The starting design is a 64-residue minibinder that sits with its first two helices against an SMI1/KNR4 family protein from Arachnia propionica. All structures and binding outcomes here are computed predictions, not assay results.

Target: MEPEEFHDRIWEILDPVDEEAFEPIAAEGASDEAVRDLEELVGGTLPRWLVGLCQSTNGLLITAREEVWPSGKAFDIAPAWTFWRGLVVLGIEHESLPEWATIAQAWHRLQEAGVQDVLPLLRIEGDGECVWGLRIRDGRVTEDLVEVVDDEVTPIEGTFLDLYELQIKELVARQREMADLLAKRERPRRAY

Starting binder: RGAWEELMERRLPSLIEYAREFMREFGDDPEAREYLKRMLEFFREYFSDPQKDKVDALMRELGL

Structure prediction before any mutation:
Amino acid sequence: MEPEEFHDRIWEILDPVDEEAFEPIAAEGASDEAVRDLEELVGGTLPRWLVGLCQSTNGLLITAREEVWPSGKAFDIAPAWTFWRGLVVLGIEHESLPEWATIAQAWHRLQEAGVQDVLPLLRIEGDGECVWGLRIRDGRVTEDLVEVVDDEVTPIEGTFLDLYELQIKELVARQREMADLLAKRERPRRAY
Amino acid sequence: RGAWEELMERRLPSLIEYAREFMREFGDDPEAREYLKRMLEFFREYFSDPQKDKVDALMRELGL
């Protein structure tokens, strides 16, 4: 897929997402030097569509706004998913992109776990255990999509865009479930 | 000063409020306290260095 088409598809998938509920946030585009530094780090040439994305939309977070996900009031005794309010497309090193949203930091975490041939690209905001990425083979980042949980790498069918679209839909569904839980909690409790 | 940093600045007060409410409701349970401690340590890494200091101060306030 051509870089411009891929970039357009990333944003087109967001068209039906309610802007009053979700906020897209991106950092400044990566330099050619930052791209080369990342390719040297991971030992693989990046796909043109990924370079094109990160030089225009570098580190993309789609996250629920506080008005529809007020985390200070949305607790439960087992509330881990109450913090899974966004989706992060990891970016290339830039001063406007926090280190935790970079491919490079996620790569280093994978090395520490013993996972050496995956380029990390996508994660749920606030999820410390799961990342999705692409296999690296023969000095190239491939289109082979994988899920990494701790040190276990599982192939996934479909493209990165298929996964991205699925995870956007899952994010919207989680927000609806959160809204339902909050509505129940805000209701007067006369039947107690 | 990027949009990402501004987002995290907006979220820190909500995390603080959550932690205080959690301790009010569950603070007598040692397992709940340990859960909150681990959660705060995890989310601490998403904040800038000055904001990390505020998370550390919160943990001291709560006895974590």
């Amino acid at each position: 897929m051509e870089p411009e088409e891929f970039h357009d598809r990333i944003w087109e998938i967001l068209d039906p997402v309610d802007e009053e509920a979700f906020e897209p946030i991106a950092a400044e585009g990566a330099s050619d030097e930052a791209v080369r530094d990342l390719e040297e780090l991971v030992g693989g040439t990046l796909p043109r569509w990924l370079v094109g994305l990160c030089q225009s939309t570098n580190g993309l977070l789609i996250t629920a706004r506080e008005e529809v996900w007020p985390s200070g009031k949305a607790f439960d005794i087992a509330p881990a998913w109450t913090f899974w309010r966004g989706l992060v497309v990891l970016g290339i090193e830039h001063e406007s992109l926090p280190e935790w949203a970079t491919i490079a930091q996620a790569w280093h975490r994978l090395q520490e776990a013993g996972v050496q041939d995956v380029l990390p690209l996508l994660r749920i905001e606030g999820d410390g255990e799961c990342v999705w990425g692409l296999r690296i083979r023969d000095g190239r980042v491939t289109e082979d999509l994988v899920e990494v949980v701790d040190d276990e790498v599982t192939p996934i069918e479909g493209t990165f865009l298929d996964l991205y679209e699925l995870q956007i839909k899952e994010l919207v569904a989680r927000q609806r479930e959160m809204a339902d839980l909050l509505a129940k909690r805000e209701r007067p409790r006369r039947a107690y | 000063r990027g949009a990402w940093e501004e987002l995290m600045e907006r979220r820190l007060p909500s995390l603080i409020e959550y932690a205080r409410e959690f301790m009010r409701e569950f603070g007598d349970d040692p397992e709940a306290r340990e859960y909150l401690k681990r959660m705060l340590e995890f989310f601490r890494e998403y904040f800038s260095d000055p904001q990390k200091d505020k998370v550390d101060a919160l943990m001291r306030e709560l006895g974590l």

Along binder helix 1, W4 rests in a mostly hydrophobic target patch around I25, L61 and W100, with binder L7 alongside. Binder R10, R11 and S14 make polar contacts, and Y18 meets target F75 and F83. From helix 2, M39 and F43 also reach target F83, while Y46 lies against target W100. Each step mutates the working design, meaning the best one so far.

## Step 1: R11N

Binder R11 hydrogen-bonds to target T63 and forms a salt bridge with E125, despite lying against the target's like-charged R85. R11N leaves a far weaker predicted binder, with no reliable bound pose. Asparagine probably lacks both the reach and the charge for this site. R11 stays.

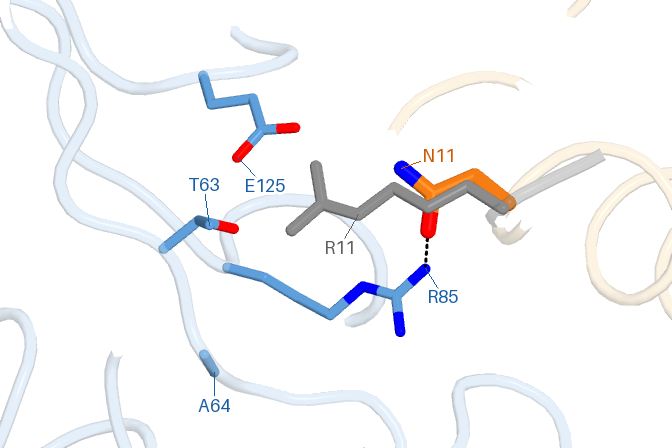
R11N near target T63, R85 and E125, with the old side chain gray, the new one orange and target residues blue. Only one of the repeated predictions is pictured each time, with dashes for its possible hydrogen bonds; the text follows the consensus of the predictions, so the two can differ.

## Step 2: Y18L

Binder Y18 leans on target F75 and F83. Predicted binding after Y18L is about the same. Leucine keeps both contacts and adds target S71, suggesting that a nonaromatic hydrophobe can do this job. The working design keeps tyrosine.

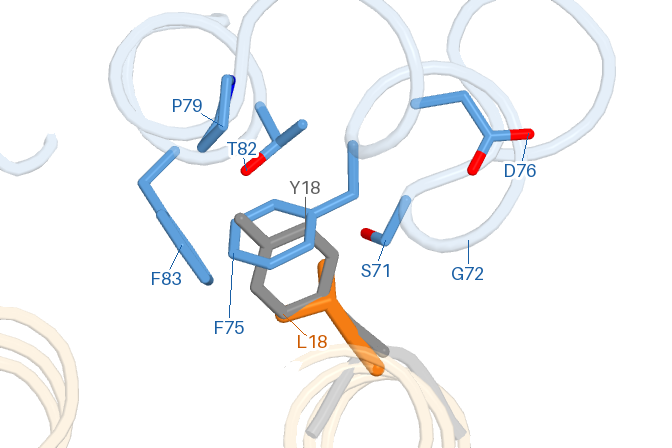
Y18L beside target S71, F75 and F83.

## Step 3: G2T+A3R+F43Q

Binder G2, in the N-terminal loop, has no steady contact, A3 grazes target I25, and F43 rests on target F83 and G126. The predicted outcome for G2T+A3R+F43Q is a gain of affinity, and all three carry forward.

T2 now touches target S96. R3 forms a salt bridge with target E23, hydrogen-bonds to the P24 backbone and lies along I25. Q43 retains target F83 but leaves G126, where binder Y46 gains packing and a hydrogen bond to the backbone. Either region could supply the gain, so no single mutation gets the credit.

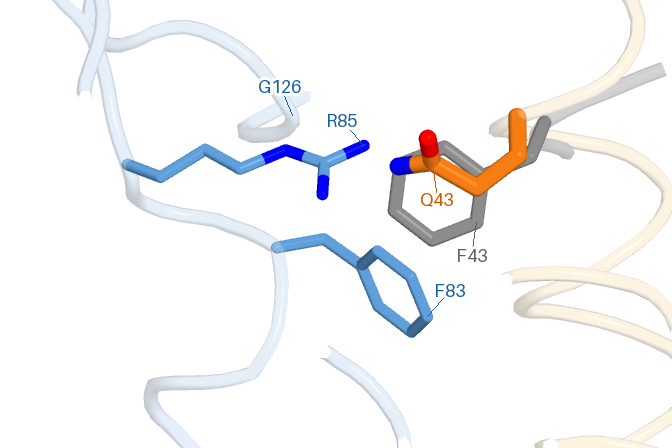
F43Q with target F83, R85 and G126.

## Step 4: T2Y

Binder T2 sits against target S96. With T2Y in place, the binder is predicted to underperform the working design. Tyrosine still touches S96, and binder W4 and Y35 gain contacts. However, binder R3 loses its salt bridge, L7 its contact with target T63, and Y46 its hydrogen bond to target G126. The larger ring may unsettle the surrounding fit, and T2 stays.

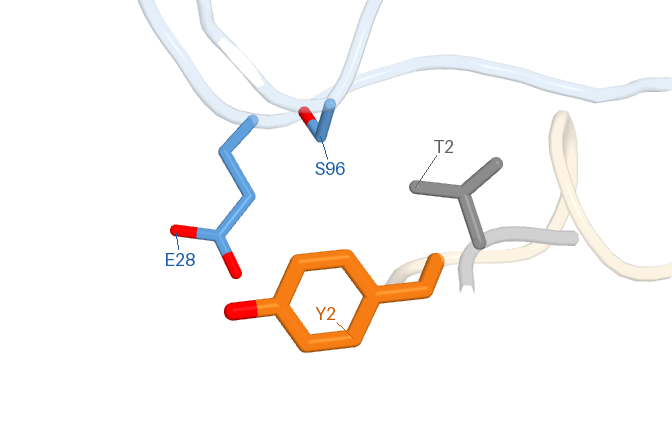
T2Y near target E28 and S96.

## Step 5: R11M

Binder R11 now hydrogen-bonds to the target's A64 backbone as well as T63, and still pairs with E125. With R11M, computed binding drops sharply and no dependable pose emerges. Methionine is long and flexible, so length alone seems insufficient: arginine's charge and hydrogen bonding are the likely requirements. The mutation is dropped.

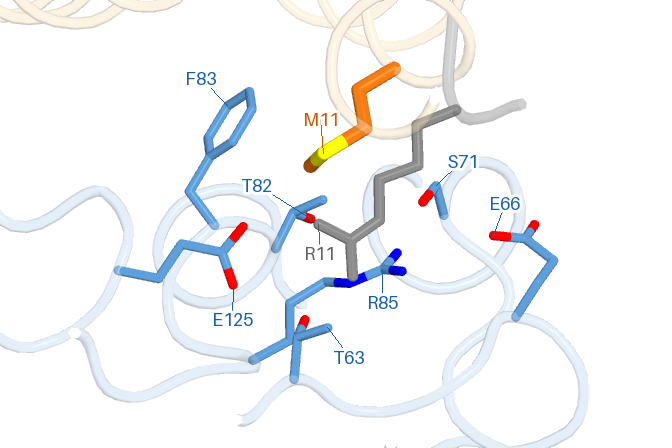
R11M among target T63, E66, R85 and E125.

## Step 6: F26Y+F42H

Binder F26, late in helix 1, contacts target A191 and Y192, while F42 in helix 2 covers the target's G126–G128 loop. If F26Y+F42H is made, the binder is expected to bind about equally well.

Y26 keeps its packing and adds a hydrogen bond to target R187. H42 contacts only target G128, hydrogen-bonding to its backbone. The new polar contacts may just offset the lost packing and the cost of shedding water. Neither mutation is kept.

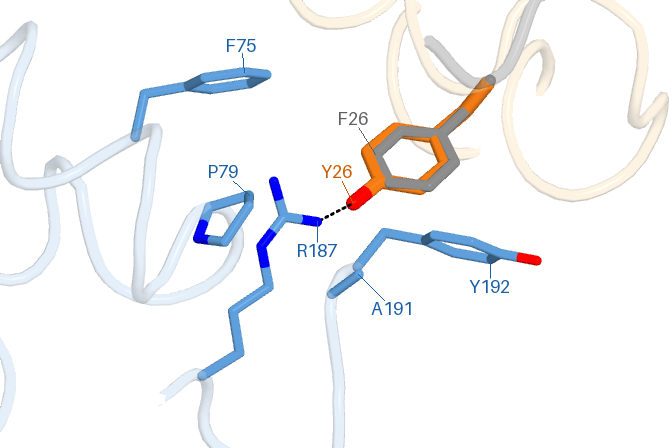
F26Y near target R187, A191 and Y192, with the old binder laid onto the new pose.

## Step 7: F22D+E25P

In helix 1, F22 only brushes target F75 and Y192, and E25 forms a salt bridge with target R187. F22D+E25P leaves the binder weaker in the prediction. D22 skims the target's S71–K73 loop, P25 makes no steady contact, and binder F42 loses target D127. The missing salt bridge and proline's disruption of the helix are plausible causes, though the aspartate may contribute too. Both are discarded.

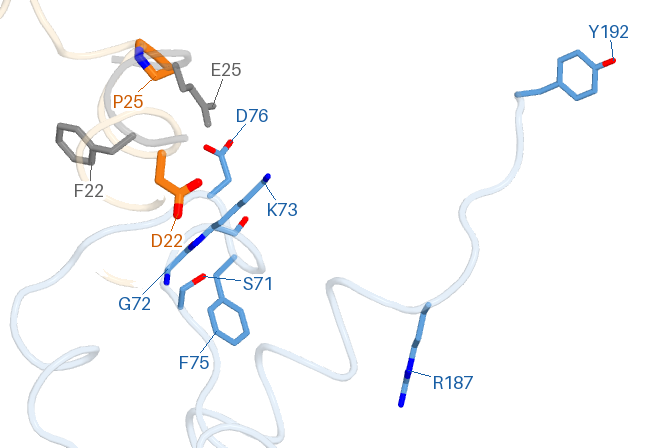
F22D+E25P with target S71, K73, F75, R187 and Y192.

## Step 8: W4F

Binder W4 nestles among target I25, A26, G59, L61, L97, P98, W100 and A101. Modelled binding after W4F is stronger, and F4 joins the working design.

Phenylalanine keeps most of the patch, giving up target G59 and A101 and adding A27. The smaller ring may simply fit more comfortably. The contacts alone don't explain the gain, since binder R3 also loses its salt bridge and Y46 its packing on target G126.

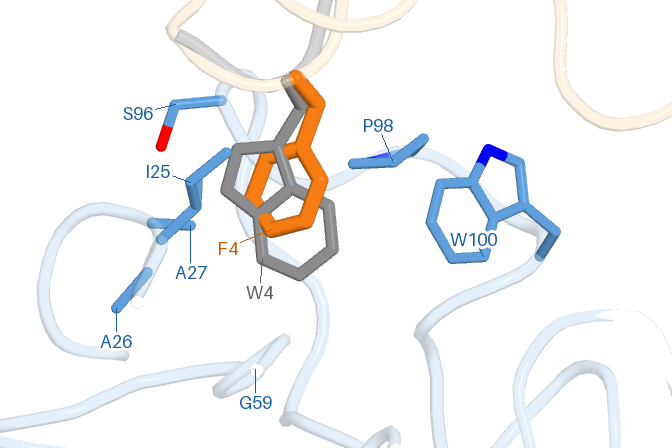
W4F against target I25, A26, A27, P98 and W100.

## Step 9: Y35F

Binder Y35, in helix 2, has only a glancing contact with target A80. For Y35F, the prediction is essentially no change in affinity. F35 settles on target P79 and binder F22, F26 and Y46 gain packing, but F42 loses target G126 and G128. These changes may cancel out. Y35 stays.

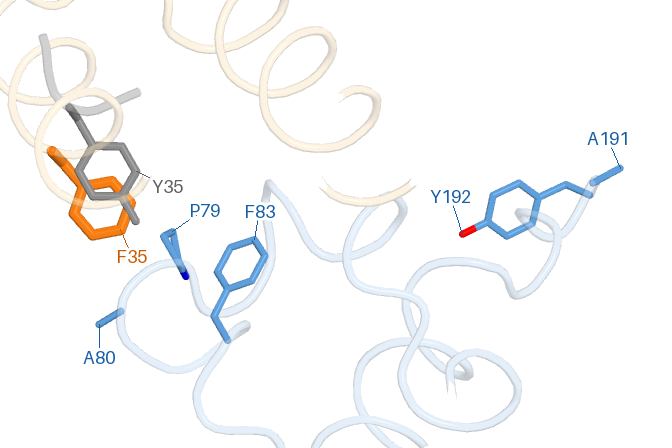
Y35F near target P79, A80 and F83.

## Step 10: F4P+E21F

Binder F4 occupies the hydrophobic patch, and E21, farther along helix 1, rests on target F75. With F4P+E21F in place, the modelled binder falls far short of the working design and has no trustworthy pose. Losing the aromatic ring from the patch is the likelier cause, but this step cannot separate the two mutations. Neither carries forward.

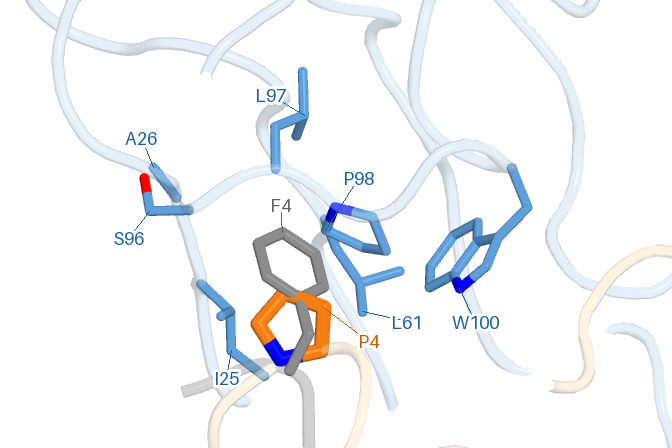
F4P with target I25, L61, L97, P98 and W100.

## Step 11: Y46L

Binder Y46 lies against target W100, makes a backbone hydrogen bond with it, and also hydrogen-bonds to the target's G126 backbone. With Y46L, predicted binding goes down. Leucine preserves both W100 interactions but loses the bond to G126, which suggests that tyrosine contributes through its hydroxyl as well as its bulk. Y46 is retained.

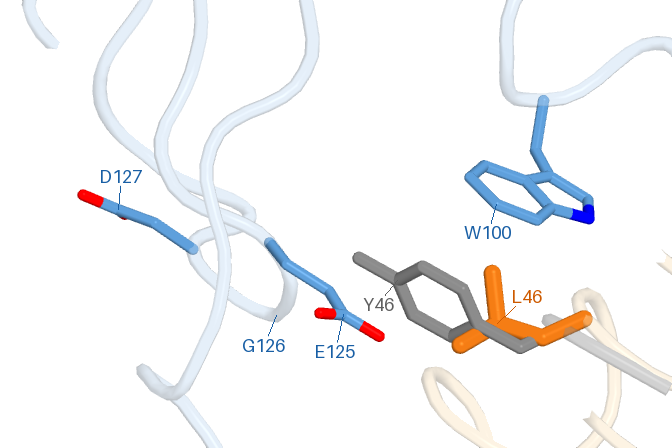
Y46L beside target W100, E125 and G126.

## Step 12: R3I+L7M+R11Y

Binder R3 holds the target's P24 backbone and touches I25, L7 rests on target I25 and T63, and R11 links target T63, A64 and E125. If R3I+L7M+R11Y is made, the binder is expected to bind far worse. There is no reliable pose to inspect. Losing R11 could be enough, given steps 1 and 5, though the other mutations may add to the damage. All three are dropped.

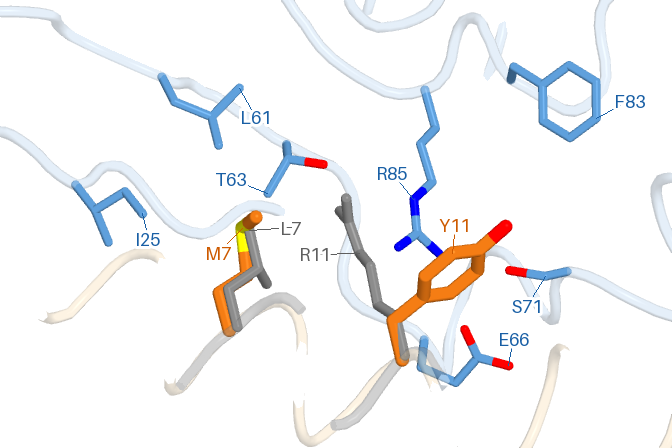
L7M+R11Y near target I25, T63, E66 and R85.

## Step 13: L7V+Y18K+Y46D

Binder L7 touches target I25 and T63, Y18 meets target S71, G72, F75 and F83, and Y46 bridges target W100 and G126. L7V+Y18K+Y46D leaves a weaker predicted binder, so the working design stands.

The pose shifts, and V7 reaches only target I25. K18 keeps target S71 and gains a salt bridge with E66, but leaves the phenylalanines and approaches the positive R85. D46 keeps target W100 and pairs with R123, losing the G126 bond. The new salt bridges apparently fail to repay the lost packing and hydrogen bonds, including the one from binder R11 to target A64.

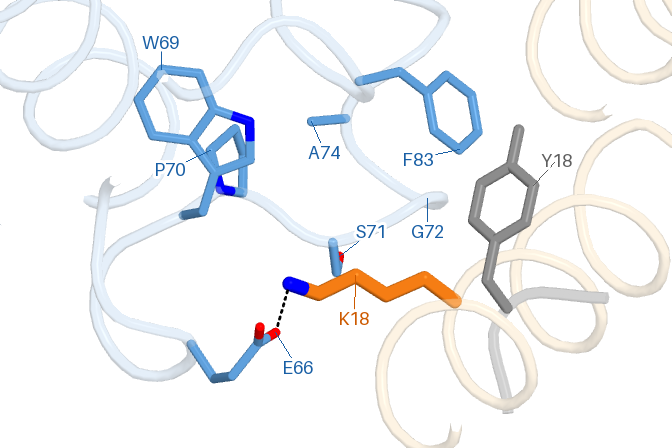
Y18K among target E66, S71, G72 and F83.

## Step 14: F4V+E21D

Binder F4 spans the patch from target I25 to W100, and E21 contacts target F75. Predicted binding after F4V+E21D is far weaker, and both are discarded.

V4 loses target A26, A27 and L97, while D21 only grazes target G72 and F75. Binder L7 loses its packing and R10 its salt bridge, although R3 and R38 gain salt bridges. Valine probably underfills the patch, but the shorter acid at position 21 may share the blame.

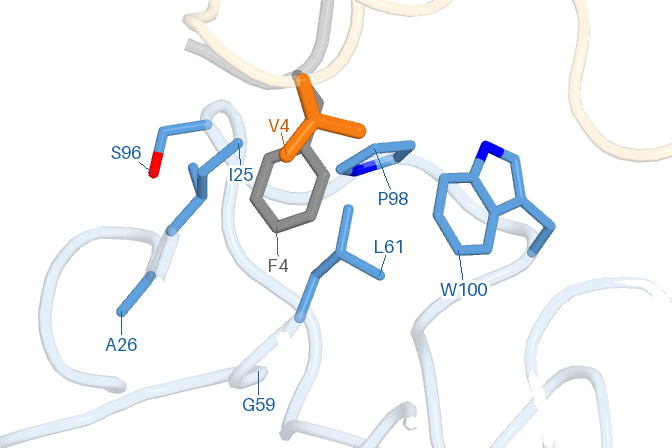
F4V with target I25, A26, L61, P98 and W100.

## Step 15: R24E+F42L

Binder R24, in helix 1, has no steady target contact, and F42 lies across target G126, D127 and G128. The predicted outcome for R24E+F42L is a gain of affinity, and both are kept.

The new side chains make only light contact, E24 with target K73 and L42 with target G126 and G128. The pose shifts, however: binder Y18 and E21 leave target F75, and E21 hydrogen-bonds to target S71 and the G72 backbone. An acid near K73 and less bulk at binder position 42 may favor this seating, but their separate effects are unknown.

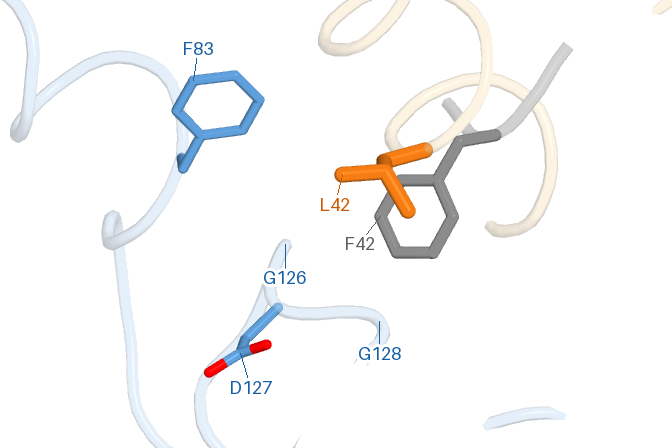
F42L near target F83, G126, D127 and G128.

## The final design

The best design carries G2T+A3R+W4F+R24E+F42L+F43Q. It is predicted to bind far better than the start, with a confidently modelled interface.

Final binder: RTRFEELMERRLPSLIEYAREFMEEFGDDPEAREYLKRMLELQREYFSDPQKDKVDALMRELGL

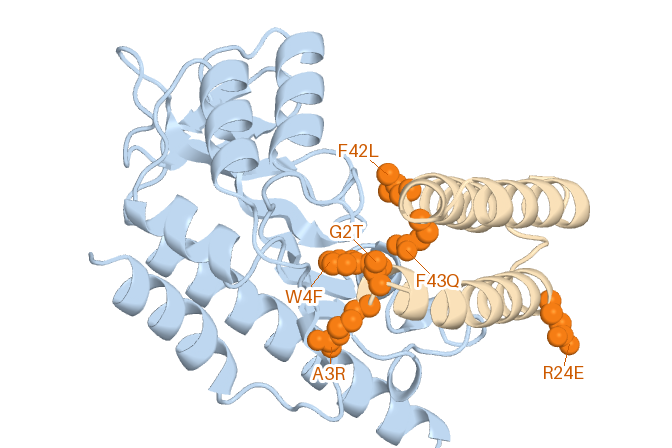
The whole final complex, with the target pale blue, the binder pale orange and side chains that differ from the start as orange spheres.

## What the target wants

The predictions most clearly favor arginine at binder position 11, which ends up hydrogen-bonded to target T63 and A64 and paired with E66 and E125. Every variant without it loses a reliable pose. They also favor an aromatic ring at position 4 for the target's I25/L61/W100 patch, with phenylalanine ahead of tryptophan. Proline and valine there fare much worse, though each comes with a mutation at position 21.

At binder position 46, the models prefer tyrosine, which both packs against target W100 and bonds to G126. At position 2, threonine beats tyrosine. Position 18 accepts tyrosine or leucine, and position 35 tyrosine or phenylalanine. Binder L7 supplies hydrophobic packing and E21 hydrogen bonds to the target's S71–G72 loop, but the case for them, as for R3, E24, L42 and Q43, rests on combined mutations.

The predictions argue against sets that put proline in helix 1, shrink its hydrophobic contacts, or trade packing for charged side chains. They favor keeping binder F4, R11 and Y46 seated and tuning the positions around them.